The target was a rubrerythrin family protein from Methanosarcina.

Target sequence: MTEQNLINAFGGESQAHMRYLHFGNQAEKEKYYNVARLFRAIAHAEYVHAGDHYRELRHLNGGFVANSMATFGPGDSLKNLKLAIDGETYEIEEMYPAYIEVAKSQGEKRAQRSFEWSYASEKNA

Starting binder sequence: EAFLNALRRLTEYMTERELRVILQLFEEKIARVEASGIDVERNSRLARQIRATVERQLARLAQ

Predicted starting complex, target first:
Amino acid sequence: MTEQNLINAFGGESQAHMRYLHFGNQAEKEKYYNVARLFRAIAHAEYVHAGDHYRELRHLNGGFVANSMATFGPGDSLKNLKLAIDGETYEIEEMYPAYIEVAKSQGEKRAQRSFEWSYASEKNA
Amino acid sequence: EAFLNALRRLTEYMTERELRVILQLFEEKIARVEASGIDVERNSRLARQIRATVERQLARLAQ
Repeated sequence: MTEQNLINAFGGESQAHMRYLHFGNQAEKEKYYNVARLFRAIAHAEYVHAGDHYRELRHLNGGFVANSMATFGPGDSLKNLKLAIDGETYEIEEMYPAYIEVAKSQGEKRAQRSFEWSYASEKNA
Repeated sequence: EAFLNALRRLTEYMTERELRVILQLFEEKIARVEASGIDVERNSRLARQIRATVERQLARLAQ
């Protein structure tokens, strides 16, 4: 169901935005200033993608459940980088390919483009 | 922008301390992919490219 996939992606990218801001703050405390810069740049990308998915959800009215994994815990920058890389790998290899195929099968062209944009950004690294 | 692409671009500006954290991270990722045996060449290609870039930057800083 593509609409639920959009809701889940919005939730996941919104959470990642906040998480990467905190990862950036942790890197700064450790004096890894370039790692902090990296996390803050990625946090902005998540902000933009969450916004794009939200715009495709403007037809909804009321409250909805977003199913997305939230990751917590105190971590140094090595642990935080590992979490970020594992999350990006999941998005590239499992989540977006599956969401794109579901959107195609359901004729959801705007959702398909939104997922494809996020997927291309992650893959074109 | 993709996390891994942004990481590769920023390695030029990283300190030796930061580069060693990144190096450890990607050596561990490559080892996990190799141990899995699943599409190893494809699944480790980007990580190997990043490792090579980090190794080059560490060599530059050692001069």

All structures and binding outcomes described here were computed rather than measured.

## Variant 1: L25F

L25F edited helix 2 of the starting binder, the first template, where leucine lay against target L78, L81, K82 and I85. The predicted interaction lost much of its strength against the template. No reliable bound structure emerged, but the ring was probably too bulky for this spot.

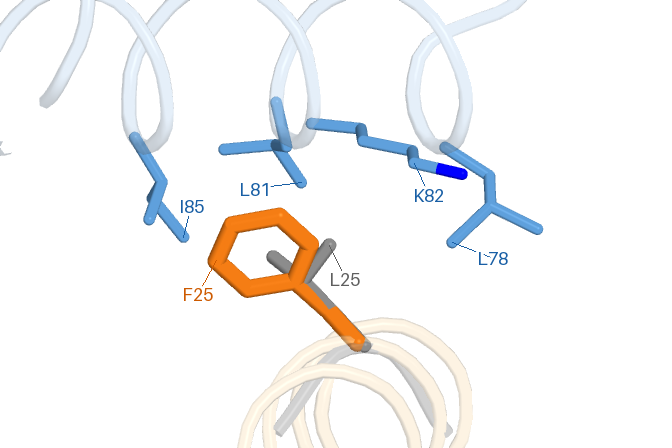
L25F laid onto the template's pose, with the old side chain in gray, the new one in orange and target L78, L81, K82 and I85 in blue. Here and below, any dashes link polar atoms that lie close in one sampled model; the text follows the consensus of the predictions, so the two can differ.

## Variant 2: E1S

E1S replaced the binder's N-terminal glutamate, which only grazed target S121. The edit greatly increased predicted affinity and was carried into the template. Serine rested against target E122 and made a backbone-to-backbone hydrogen bond with target K123. A small, neutral residue may have settled beside the acidic E122 more easily than glutamate could.

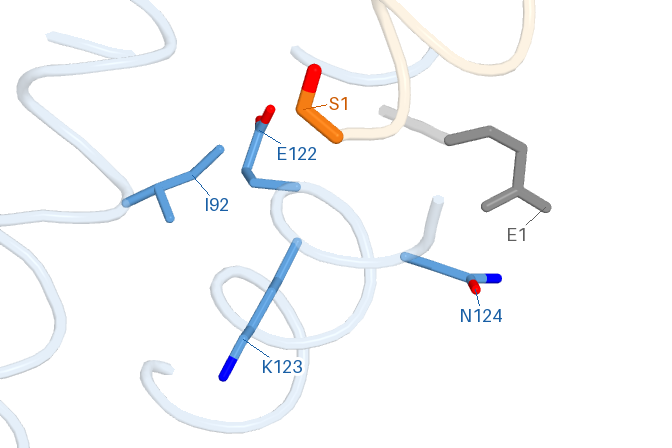
E1S with target I92, E122, K123 and N124, the old binder laid onto the new pose.

## Variant 3: E18N

E18N altered a helix 2 glutamate that touched target Y32, N34 and V35, hydrogen bonding to the N34 side chain and the backbone of Y33, N34 and V35. The variant was predicted to bind far less strongly than the template. It could not be placed on the target with confidence. Shorter and uncharged, asparagine probably could not sustain that hydrogen bond network.

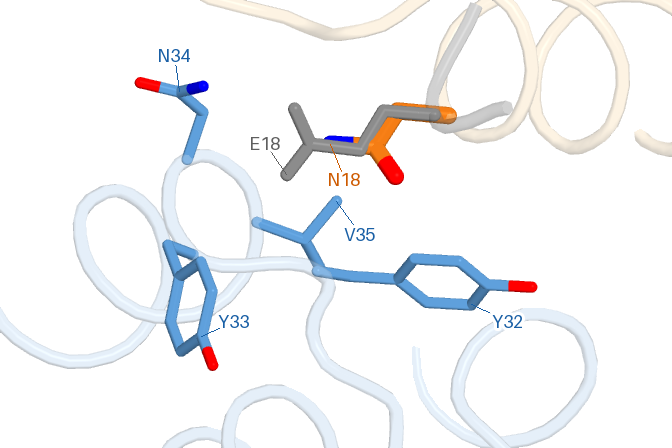
E18N laid onto the template's pose, with target Y32, Y33, N34 and V35.

## Variant 4: F3H

F3H changed a helix 1 phenylalanine nestled among target L38, I42, L81, A84, I85 and E88. Modelled engagement of the target waned relative to the template. Histidine kept the contact with I42 and hydrogen bonded to E88 but gave up the rest. One polar bond seemed a poor trade for filling a largely hydrophobic pocket.

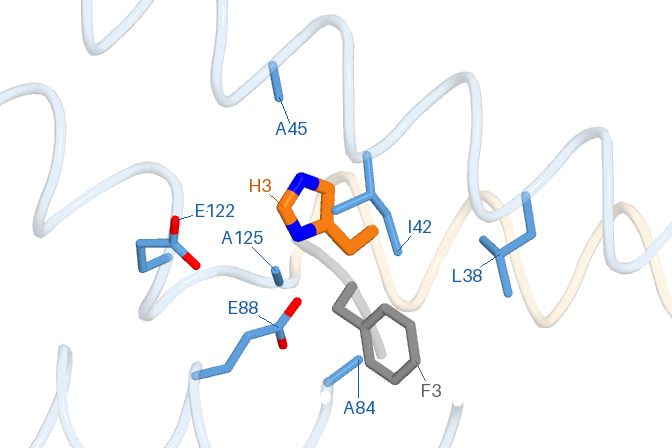
F3H among target residues including L38, I42, A84 and E88.

## Variant 5: E18D

E18D shortened the binder glutamate that hydrogen bonded to target Y33, N34 and V35, keeping its charge. Binding was expected to fall sharply relative to the template. No dependable pose was found. On this template, charge alone was apparently not enough, and glutamate's extra reach may have mattered.

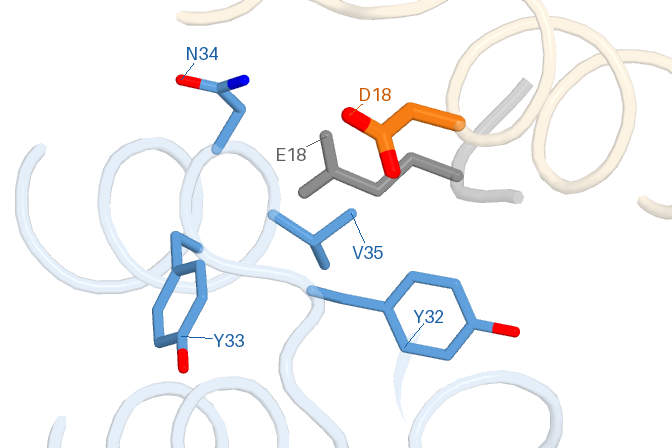
E18D beside target Y32, Y33, N34 and V35.

## Variant 6: S1F

S1F put a ring at the binder's N-terminus, where serine touched target E122 and bonded to the backbone of K123. The model suggested that the edit hindered recognition of the target compared with the template. Phenylalanine leaned on target A125 instead, and the backbone bond was gone. Its bulk likely kept the two main chains apart.

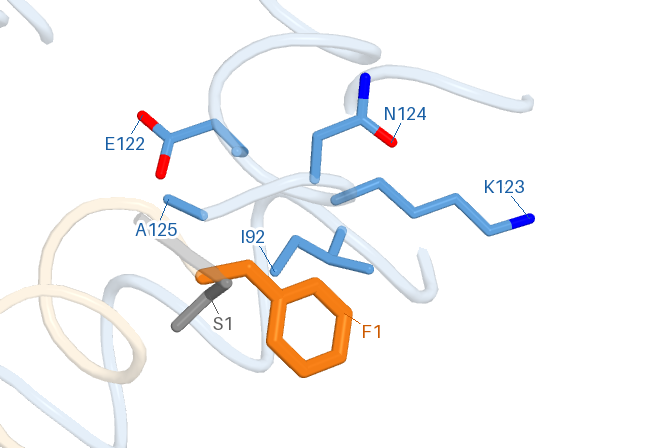
S1F with target I92, E122, K123, N124 and A125.

## Variant 7: A2Q

A2Q lengthened a helix 1 alanine whose backbone hydrogen bonded to that of target S121 and E122. The computed interaction kept roughly the strength of the template. Glutamine retained the bond to S121 and packed against that residue, but lost the bond to E122. The gain and loss may have cancelled.

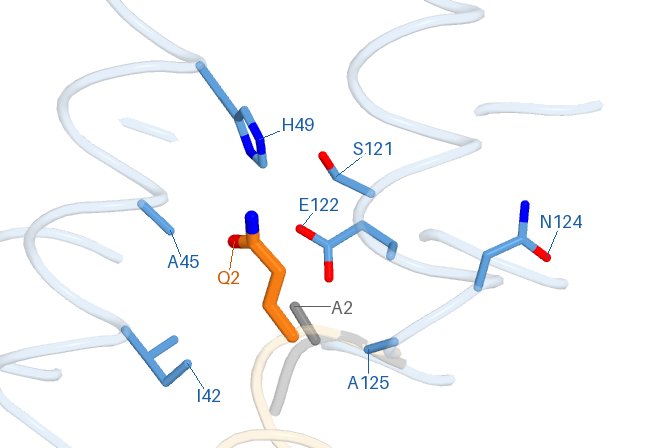
A2Q near target residues including A45, H49, S121 and E122.

## Variant 8: L25A

L25A trimmed the helix 2 leucine that contacted target L78, L81, K82 and I85. The edit raised predicted affinity by a large margin and joined E1S in the template.

Alanine touched only target L81. Elsewhere, binder S1 and R8 gained hydrogen bonds to the target backbone at S121 and A125 respectively, binder M14 reached target L38, and binder F3 lost contact with target I85. The smaller side chain probably let the binder seat itself better, which would also fit the result of L25F.

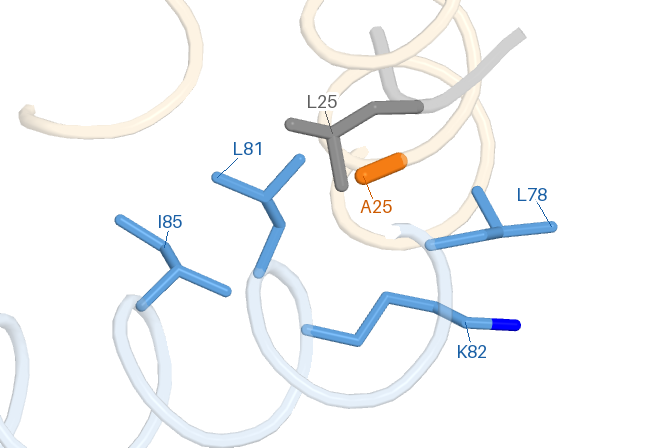
L25A facing target L78, L81, K82 and I85.

## Variant 9: F26A

F26A removed the neighbouring helix 2 ring, which lay on target L81 and I85. The variant was predicted to bind more strongly than the template, and the edit was kept alongside E1S and L25A.

Alanine only brushed I85. That target residue regained contact with binder F3 and exchanged binder L46 for I50, while binder R32 formed a salt bridge with target D86. Removing bulk again seemed to let other parts of the binder fit better.

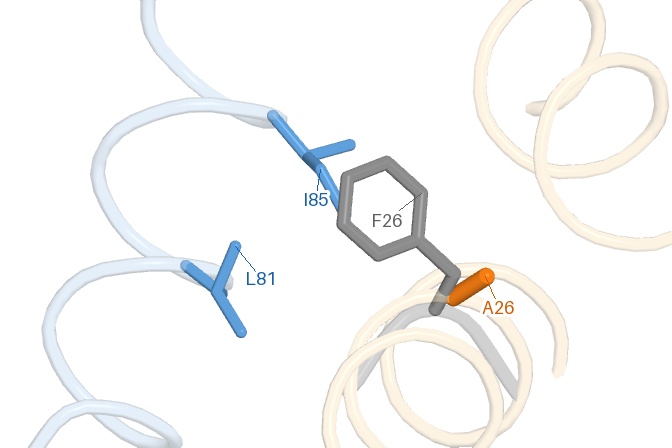
F26A beside target L81 and I85.

## Variant 10: A2Y

A2Y replaced the helix 1 alanine, whose backbone now hydrogen bonded to target E122. Predicted engagement persisted at about the template's level. Tyrosine lay against target A45, H49 and S121 and hydrogen bonded to S121, while binder S1 lost its backbone bond to that same residue. There appeared to be room for a ring here, but the lost bond may have offset its contacts.

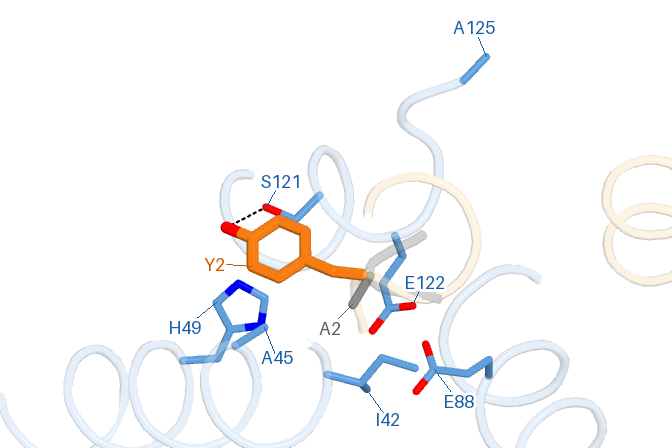
A2Y with target residues including A45, H49, S121 and E122.

## Variant 11: R32H

R32H exchanged the helix 2 arginine that formed a salt bridge with target D86. Binding was expected to stay about level with the template. Histidine found no consistent partner on the target, and the contacts of binder R8 with target A125 and binder E28 with target K82 also disappeared. The salt bridge probably contributed little, as is common for ion pairs open to water.

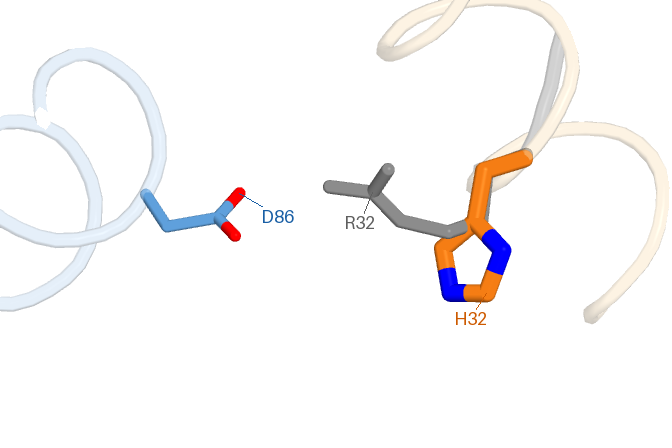
R32H near target D86.

## Variant 12: A25R

A25R placed a long, charged side chain where the binder's alanine touched target L81. The model suggested that this severely hindered recognition compared with the template. No trustworthy complex was obtained. Crowding was the likely cause, as with phenylalanine, and the positive charge of target K82 may have added repulsion.

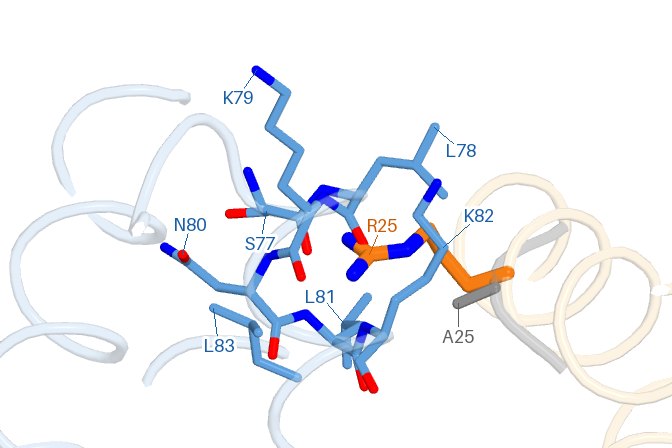
A25R laid onto the template's pose, with target S77 through L83.

## Variant 13: E18D

E18D was applied to the template that now included L25A and F26A, where glutamate still held target Y32 through V35. The predicted interaction was about as strong as the template's.

Aspartate touched target N34 and V35 and hydrogen bonded to N34, but made none of glutamate's backbone bonds. Binder R17 gained a bond to the backbone of target K31. The same edit had been very costly in variant 5, so a better fit elsewhere may have made the binder less dependent on this network.

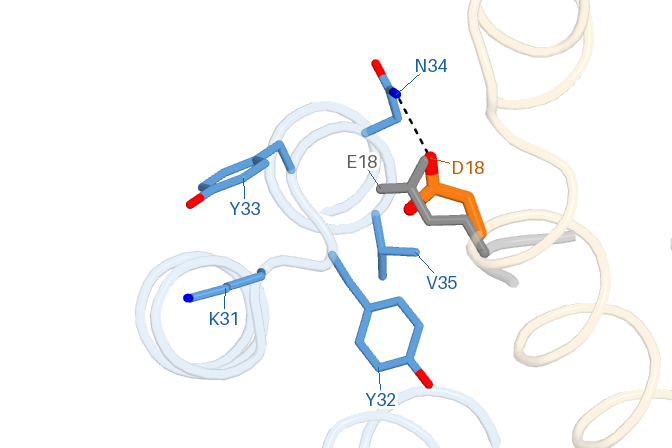
E18D with target K31, Y32, Y33, N34 and V35.

## Variant 14: R17F

R17F replaced a helix 2 arginine that rested on target Y32 and hydrogen bonded to the backbone of target E30. The edit left predicted affinity close to that of the template. Phenylalanine lost the bond and made only glancing contact with Y32, suggesting that arginine's interactions had been dispensable.

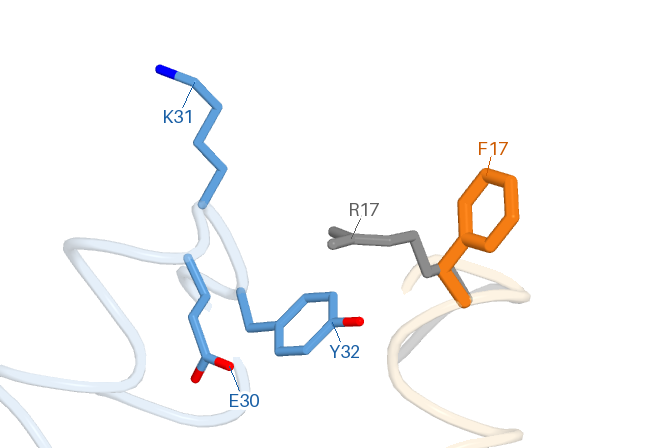
R17F beside target E30, K31 and Y32.

## Variant 15: N5V

N5V swapped a helix 1 asparagine, in contact with target A125, for a nonpolar residue of similar size. The variant was computed to bind about as strongly as the template. Valine touched the same alanine, so this contact apparently did not need a polar group.

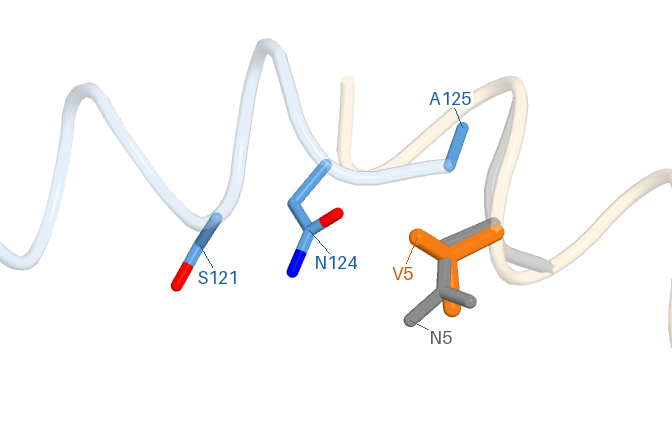
N5V near target S121, N124 and A125.

## Variant 16: Q24E

Q24E introduced a negative charge in helix 2, where glutamine lay against target L78. Modelled engagement remained much like the template's. Glutamate kept that contact, while binder A25 reached target K82 and binder K29 reached target T89. The similar shapes of the two side chains probably preserved the packing, and the added contacts brought no clear benefit.

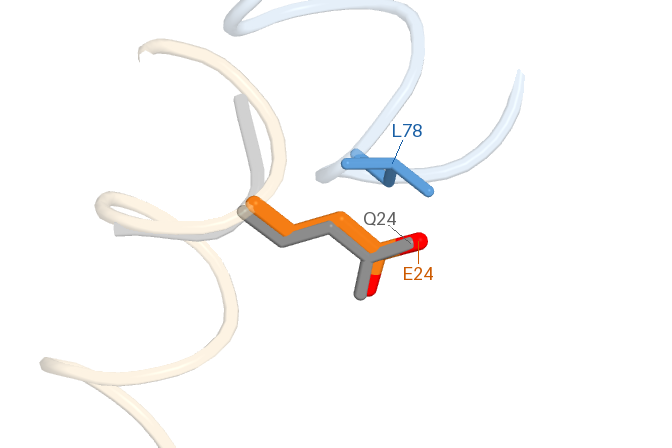
Q24E next to target L78.

## Variant 17: L4F

L4F enlarged a helix 1 leucine that touched target A125. Binding was expected to remain roughly even with the template. Phenylalanine made no lasting contact with the target, which implied that leucine's had counted for little.

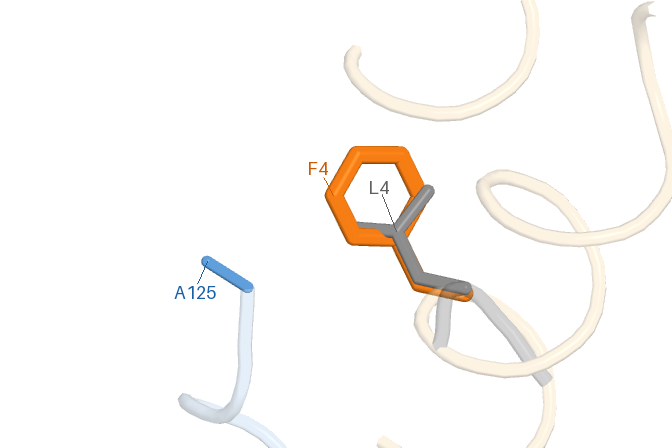
L4F with target A125.

## Final design and the target's preferences

The best design was variant 9, E1S/L25A/F26A. It had a confidently modelled interface and was predicted to bind far more strongly than the starting binder.

Final binder sequence: SAFLNALRRLTEYMTERELRVILQAAEEKIARVEASGIDVERNSRLARQIRATVERQLARLAQ

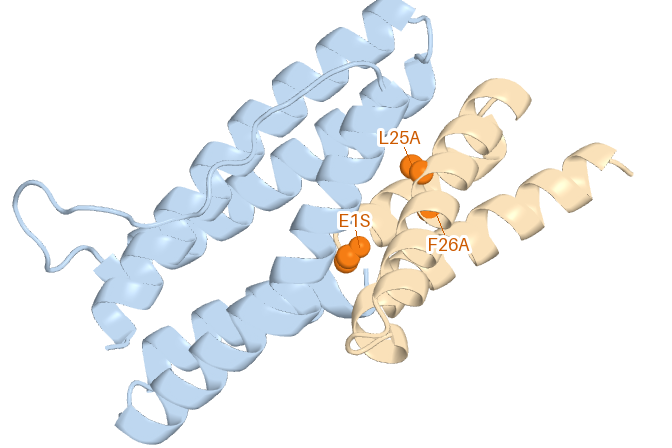
The final complex, with the target in pale blue, the binder in pale orange and the E1S/L25A/F26A side chains as orange spheres.

The predictions favored a hydrophobic ring at binder position 3, where phenylalanine filled the pocket lined by target L38, I42, L81, A84 and I85. They also favored glutamate at binder position 18, hydrogen bonded to target Y33 through V35. Aspartate matched it only once L25A and F26A were present.

Elsewhere they favored small side chains: alanine at binder positions 25 and 26, facing target L81 and I85, and serine at position 1, allowing backbone bonds near target E122. Binder positions 2, 4, 5, 17, 24 and 32 tolerated the edits tried without a clear gain. By these predictions, the things to avoid were bulk at position 25, a large or acidic residue at position 1, a polar ring at position 3, and a shorter side chain at position 18 while positions 25 and 26 were still bulky.